Designing a minibinder for Major urinary protein 1

Target, Major urinary protein 1: MKMLLLLCLGLTLVCVHAEEASSTGRNFNVEKINGEWHTIILASDKREKIEDNGNFRLFLEQIHVLENSLVLKFHTVRDEECSELSMVADKTEKAGEYSVTYDGFNTFTIPKTDYDNFLMAHLINEKDGETFQLMGLYGREPDLSSDIKERFAQLCEKHGILRENIIDLSNANRCLQARE

Starting binder: QMSLPELEKEFLQALQQLNQLQQQKRAATNPQEKAEIRAEKAQIRRAMRELLREIQEKMAERRAAQQ

All structures and binding effects described here are computed, not measured.

1. Q: Does E8Y reduce the binder's affinity for the target? A: Yes, predicted affinity decreases. In the binder's first helix, Glu8 rests against target Leu66 and Glu67 and hydrogen-bonds to the latter's backbone. The tyrosine design cannot be placed reliably, so losing that bond is only a possible cause. The starting design remains the running best.

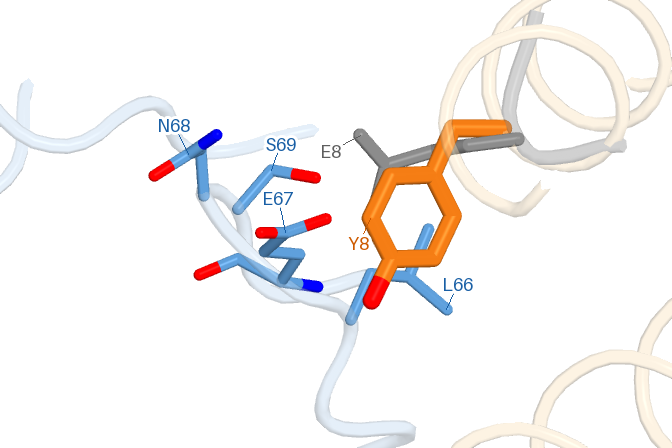
E8Y overlaid on the earlier pose, with the old side chain gray, the new one orange and target Leu66, Glu67, Asn68 and Ser69 blue. Here and below, any dashes link polar atoms that lie close in one sampled model; the text follows the consensus of the predictions, so the two can differ.

2. Q: What is the expected affinity change for I55G? A: A decrease, so it is dropped. Ile55, in the binder's second helix, touches target Leu66. Glycine removes that nonpolar side chain and may loosen the helix, though this design's pose is uncertain.

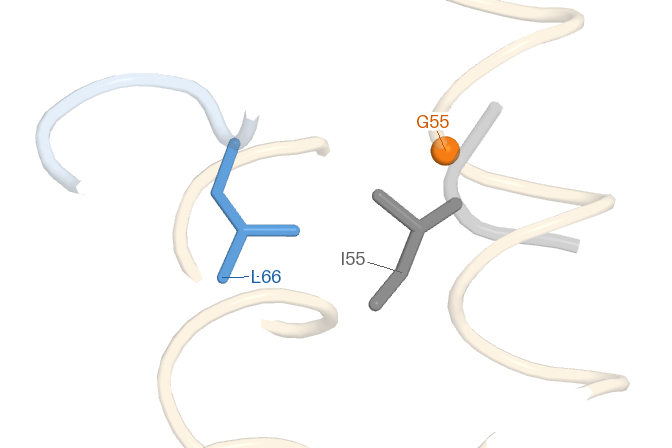
I55G beside target Leu66.

3. Q: Does L15V reduce affinity? A: No, it raises predicted affinity and gives a new running best. In the first helix, valine keeps leucine's contact with target Ser86 and adds target Val88, while binder Gln22 gains a hydrogen bond to target Ser83. A shorter side chain may let the helix settle better.

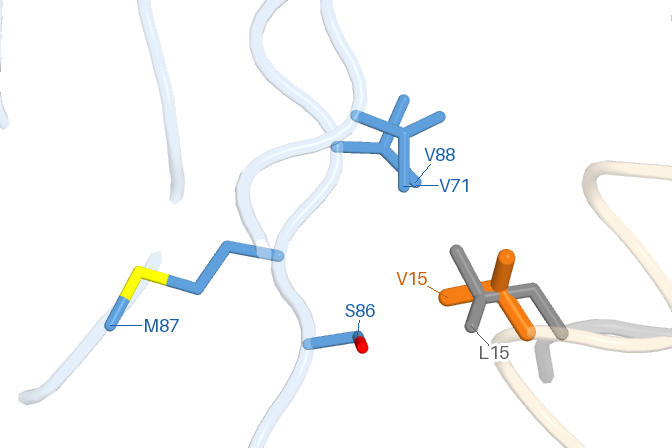
L15V with target Val71, Ser86, Met87 and Val88.

4. Q: Could M59K give the binder a tighter hold? A: Yes, a much tighter predicted hold, and the mutation is kept. The second-helix methionine lies against target Glu31 and Leu66. Lysine forms a salt bridge with that glutamate, replacing one from binder Arg63, and hydrogen-bonds to the backbone of target Val65. Its charged tip probably suits both partners.

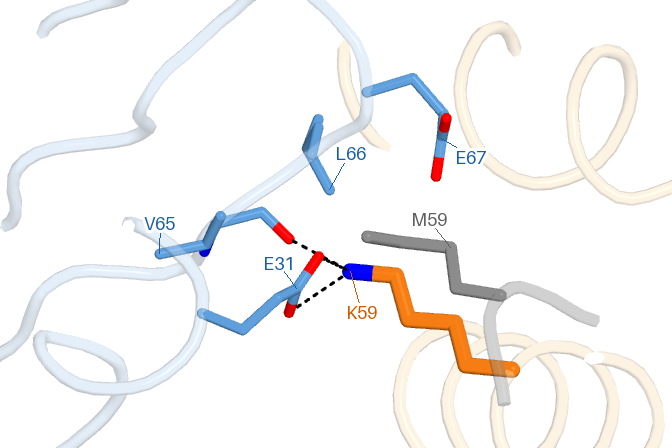
M59K with target Glu31, Val65, Leu66 and Glu67.

5. Q: Briefly: L18E/N19I/K41M and binding? A: Predicted binding improves, and all three carry forward. Where leucine only grazes target Glu84, Glu18 forms a salt bridge with target Lys73 and a hydrogen bond with target Ser86. Ile19 leans on that serine instead of bonding to its backbone, which binder Gln22 now does. Met41 gives up a salt bridge to target Glu84. This design alone cannot apportion the credit.

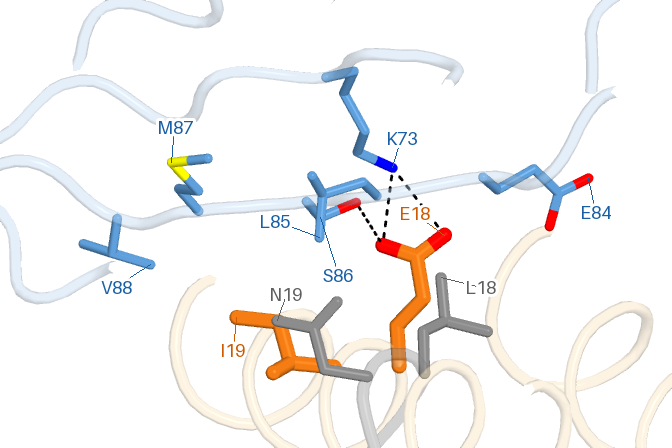
L18E and N19I with target Lys73 and Glu84 through Val88.

6. Q: Does R45I reduce affinity? A: Yes, modelled affinity decreases. Binder Arg45 reaches from the second helix to pair with target Glu84, whereas isoleucine finds no lasting partner. Binder Gln22 also loses a hydrogen bond to target Ser86. The charge pair appears useful, and arginine stays.

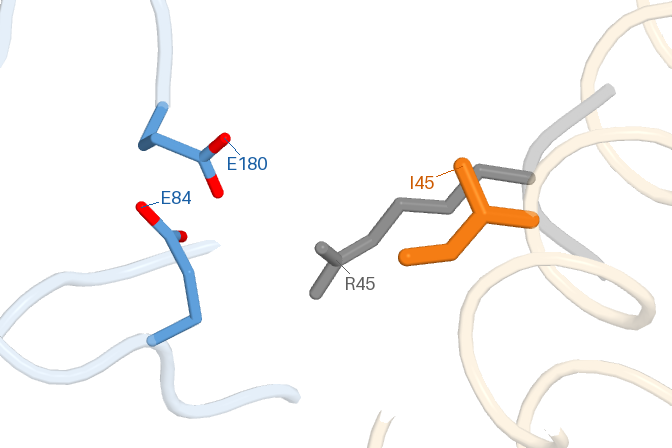
R45I with target Glu84 and Glu180.

7. Q: What is the expected affinity change for I19N? A: A decrease, so Ile19 stays. Asparagine recovers its bond to the backbone of target Ser86, but binder Glu18 loses its links to target Lys73 and Ser86 and sits near the negative target Glu84. Isoleucine may help by supporting its neighbour's interactions.

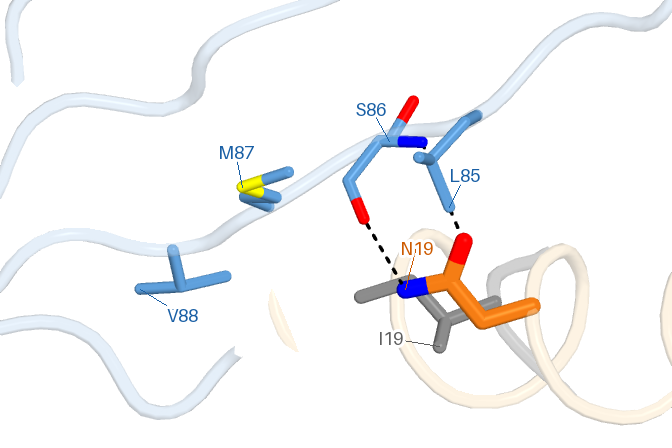
I19N with target Leu85 through Val88.

8. Q: Does A14G/E18L/K59M reduce affinity? A: Yes, it sharply reduces predicted affinity and is discarded. Leu18 forfeits the bonds to target Lys73 and Ser86, and Met59 those to target Glu31 and Val65. Position 14 has no steady target contact either way, although glycine could weaken the helix. Any of the three may contribute.

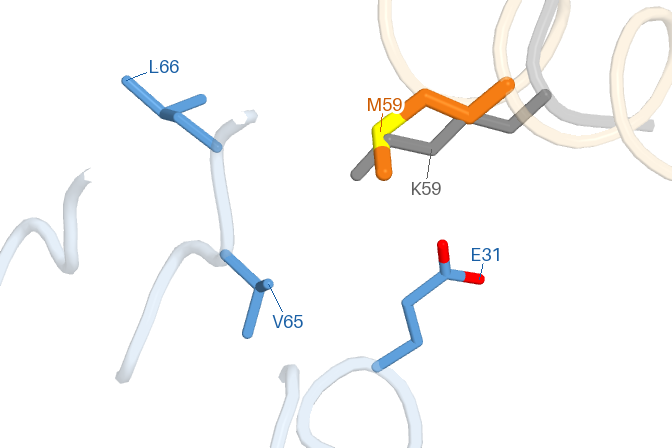
K59M with target Glu31, Val65 and Leu66.

9. Q: Could Q43A tighten the hold? A: No, the computed hold stays similar. Neither glutamine nor alanine at this second-helix position consistently touches the target, which probably explains the indifference. The running best keeps Gln43.

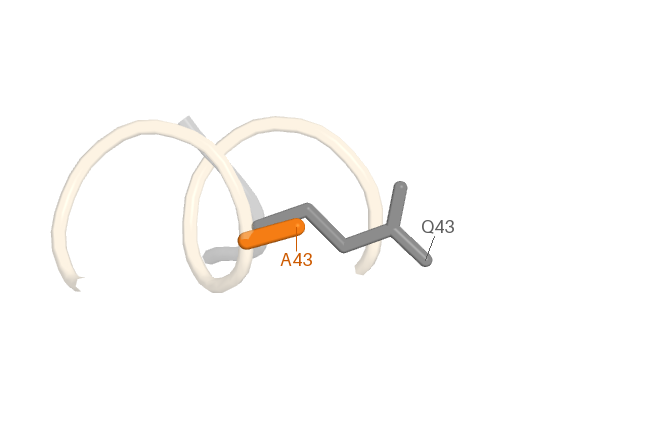
Q43A, with no target residue close enough to draw.

10. Q: Briefly: V15L and binding? A: It greatly impairs predicted binding, so Val15 stays. Both side chains meet target Val71, but with leucine, binder Phe11 loses target His64, binder Glu18 its bond to target Ser86, and binder Gln22 its contact with target Leu85. The extra bulk seems to disturb the fit along the first helix.

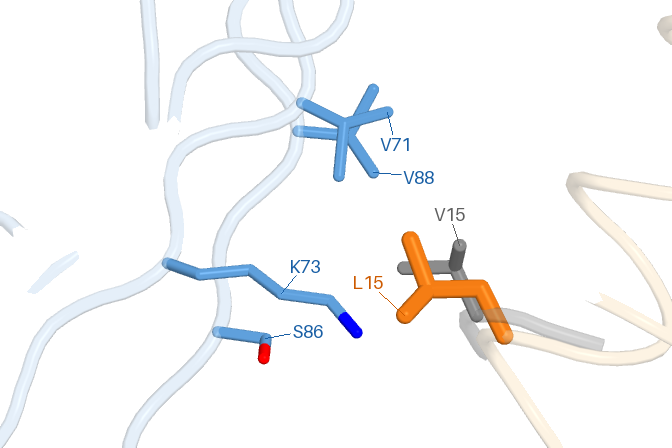
V15L with target Val71, Lys73, Ser86 and Val88.

11. Q: Does E18D reduce affinity? A: Yes, predicted affinity falls steeply. Aspartate keeps the charge but only brushes target Ser86, losing both the hydrogen bond there and the salt bridge to target Lys73. Binder Gln22 also loses its bonds to that serine. Glutamate's extra carbon apparently supplies the necessary reach, and Glu18 is retained.

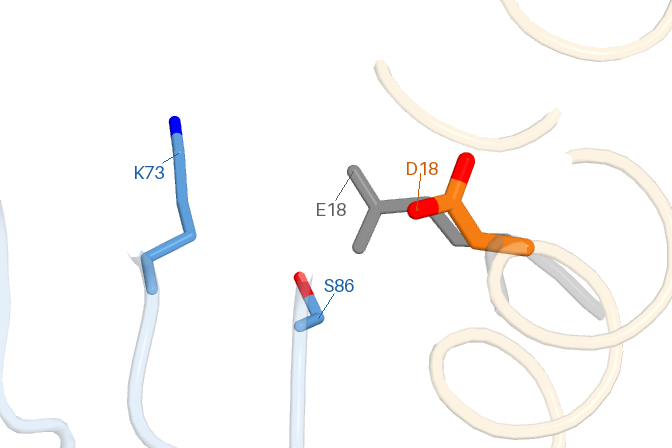
E18D with target Lys73 and Ser86.

12. Q: What is the expected affinity change for R26Q? A: A decrease, so Arg26 remains. This first-helix arginine hydrogen-bonds to the backbone of target Glu84, which the shorter glutamine does not. Binder Gln22 also lets go of target Leu85 and Ser86, suggesting that arginine steadies this stretch.

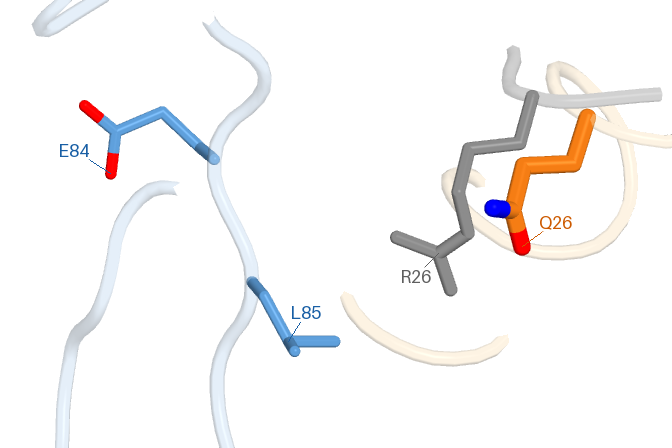
R26Q with target Glu84 and Leu85.

13. Q: Does F11S reduce affinity? A: Yes, it reduces computed affinity greatly. Binder Phe11 covers target His64, Leu66 and Val71, while small, polar serine holds none of them. Binder Gln22 and Arg62 also lose their bonds to target Ser86 and Glu67, respectively. The ring probably acts as a hydrophobic anchor, and it stays.

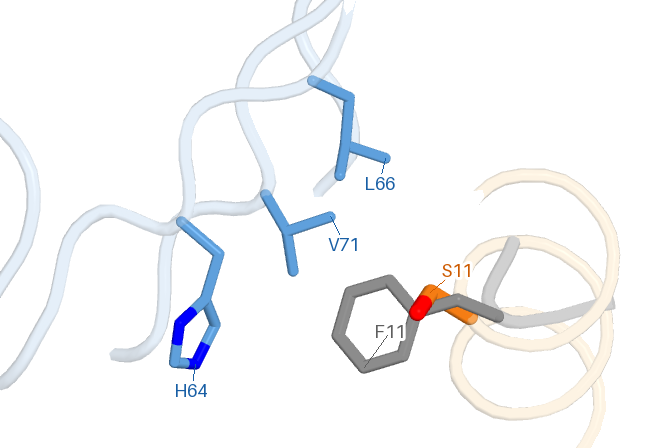
F11S with target His64, Leu66 and Val71.

14. Q: Could Q22N/R45K/R49K tighten the hold? A: No, the predicted hold stays similar, and the running best is unchanged. Asn22 loses glutamine's hydrogen bonds to target Ser86. Lys45 preserves the salt bridge to target Glu84 and adds a bond to the backbone of target Glu180, while position 49 still lacks a steady partner. Losses and gains may cancel.

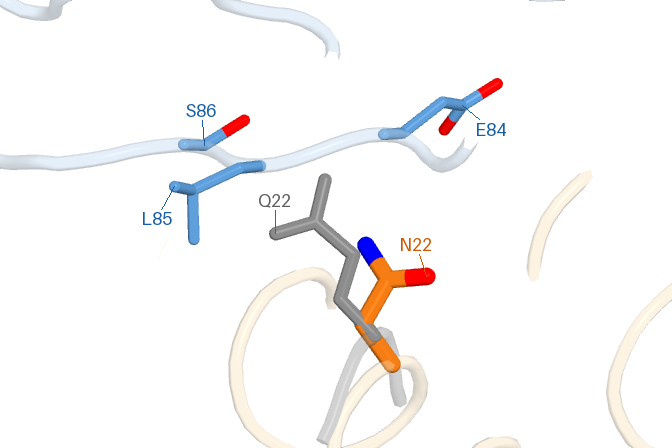
Q22N with target Glu84, Leu85 and Ser86.

15. Q: Briefly: M48K and binding? A: It severely impairs modelled binding and is dropped. Met48, in the binder's second helix, just skims target Lys73. Lysine makes no stable target contact, and binder Glu18 loses its bonds to target Lys73 and Ser86. A second positive charge may upset that pairing.

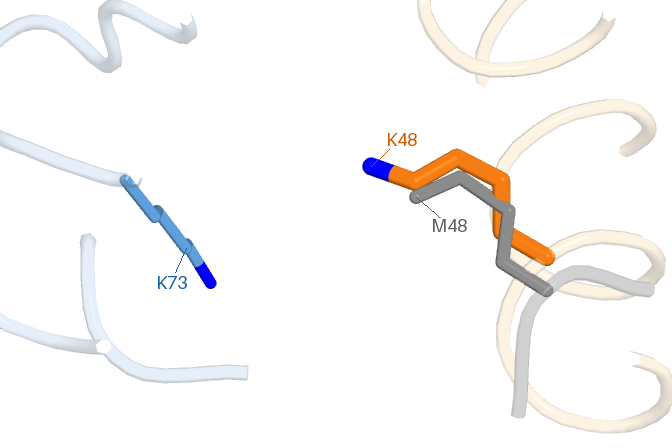
M48K beside target Lys73.

16. Q: Does I19V/R26N/K59R reduce affinity? A: Yes, predicted affinity drops sharply, and none is kept. Val19 scarcely reaches target Ser86, Asn26 loses the bond to the backbone of target Glu84, and binder Gln22 releases target Leu85 and Ser86. Arg59 forms salt bridges with target Glu31 and Glu67 but lacks lysine's bond to the backbone of target Val65. The individual effects cannot be separated.

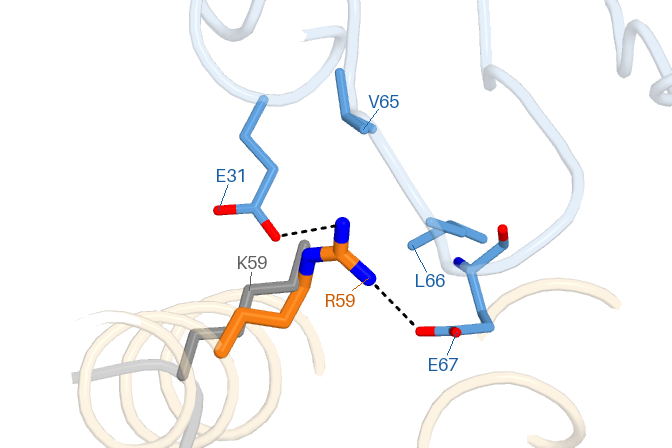
K59R with target Glu31, Val65, Leu66 and Glu67.

17. Q: What is the expected affinity change for K59M alone? A: A decrease, so Lys59 stays. Methionine settles against target Leu66 but cannot reproduce the salt bridge to target Glu31 or the hydrogen bond to the backbone of target Val65. Nonpolar contact seems a poor substitute here.

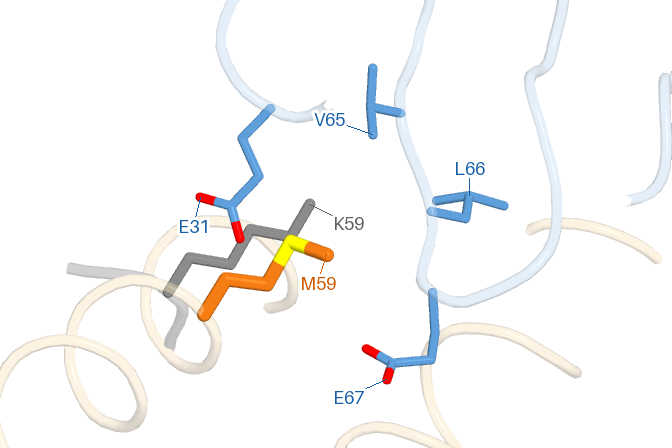
K59M with target Glu31, Val65, Leu66 and Glu67.

18. Q: Does M48H reduce affinity? A: Yes, it reduces predicted affinity, and Met48 is retained. Histidine turns a glancing contact with target Lys73 into a hydrogen bond, so its own contacts do not explain the decline. Binder Glu18 now lies near target Glu84, where repulsion may play a part.

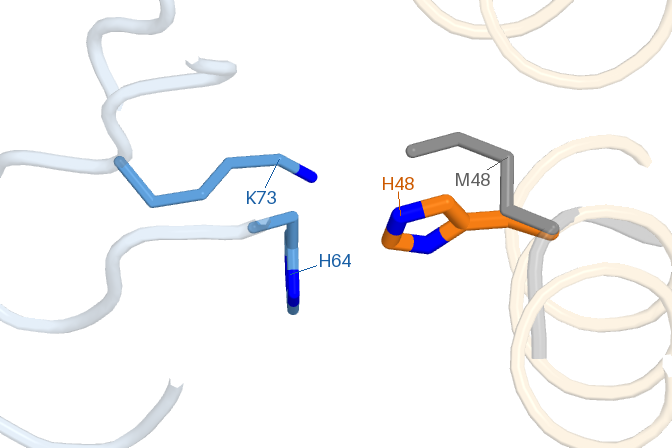
M48H with target His64 and Lys73.

The overall best is design 5, which carries L15V/L18E/N19I/K41M/M59K and is predicted to bind far better than the start, with a confidently modelled interface.

Final binder: QMSLPELEKEFLQAVQQEIQLQQQKRAATNPQEKAEIRAEMAQIRRAMRELLREIQEKKAERRAAQQ

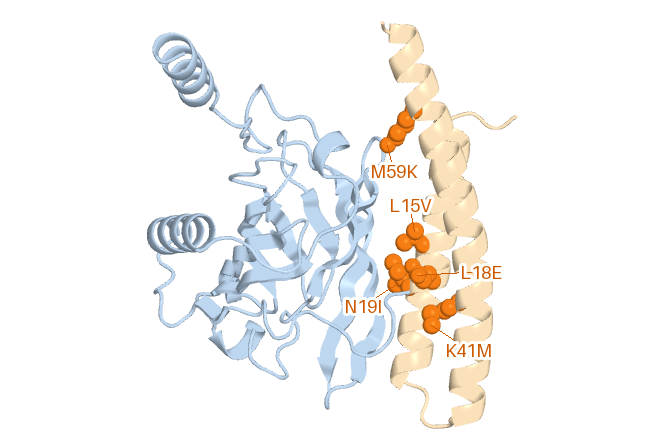
The final complex, with the target pale blue, the binder pale orange and the mutated side chains as orange spheres.

The predictions favor a first helix that lays nonpolar side chains against the target's strands: a large ring at binder position 11, compact valine at 15 and isoleucine at 19. Around these, they favor long charged side chains: Glu18 for target Lys73 and Ser86, Arg26 for the backbone of target Glu84, arginine or possibly lysine at 45 for that glutamate's charge, and Lys59 for target Glu31 and the backbone of target Val65. Binder Glu8, Met48 and Ile55 are also worth keeping. Binder Leu12, Leu52 and Arg62 touch the target but are untested.

The predictions disfavor extra bulk at 15, a shortened acid at 18, tyrosine at 8, serine at 11, glycine at 55, and lysine or histidine at 48. They also favor protecting binder Glu18's partnerships over adding a hydrogen bond nearby.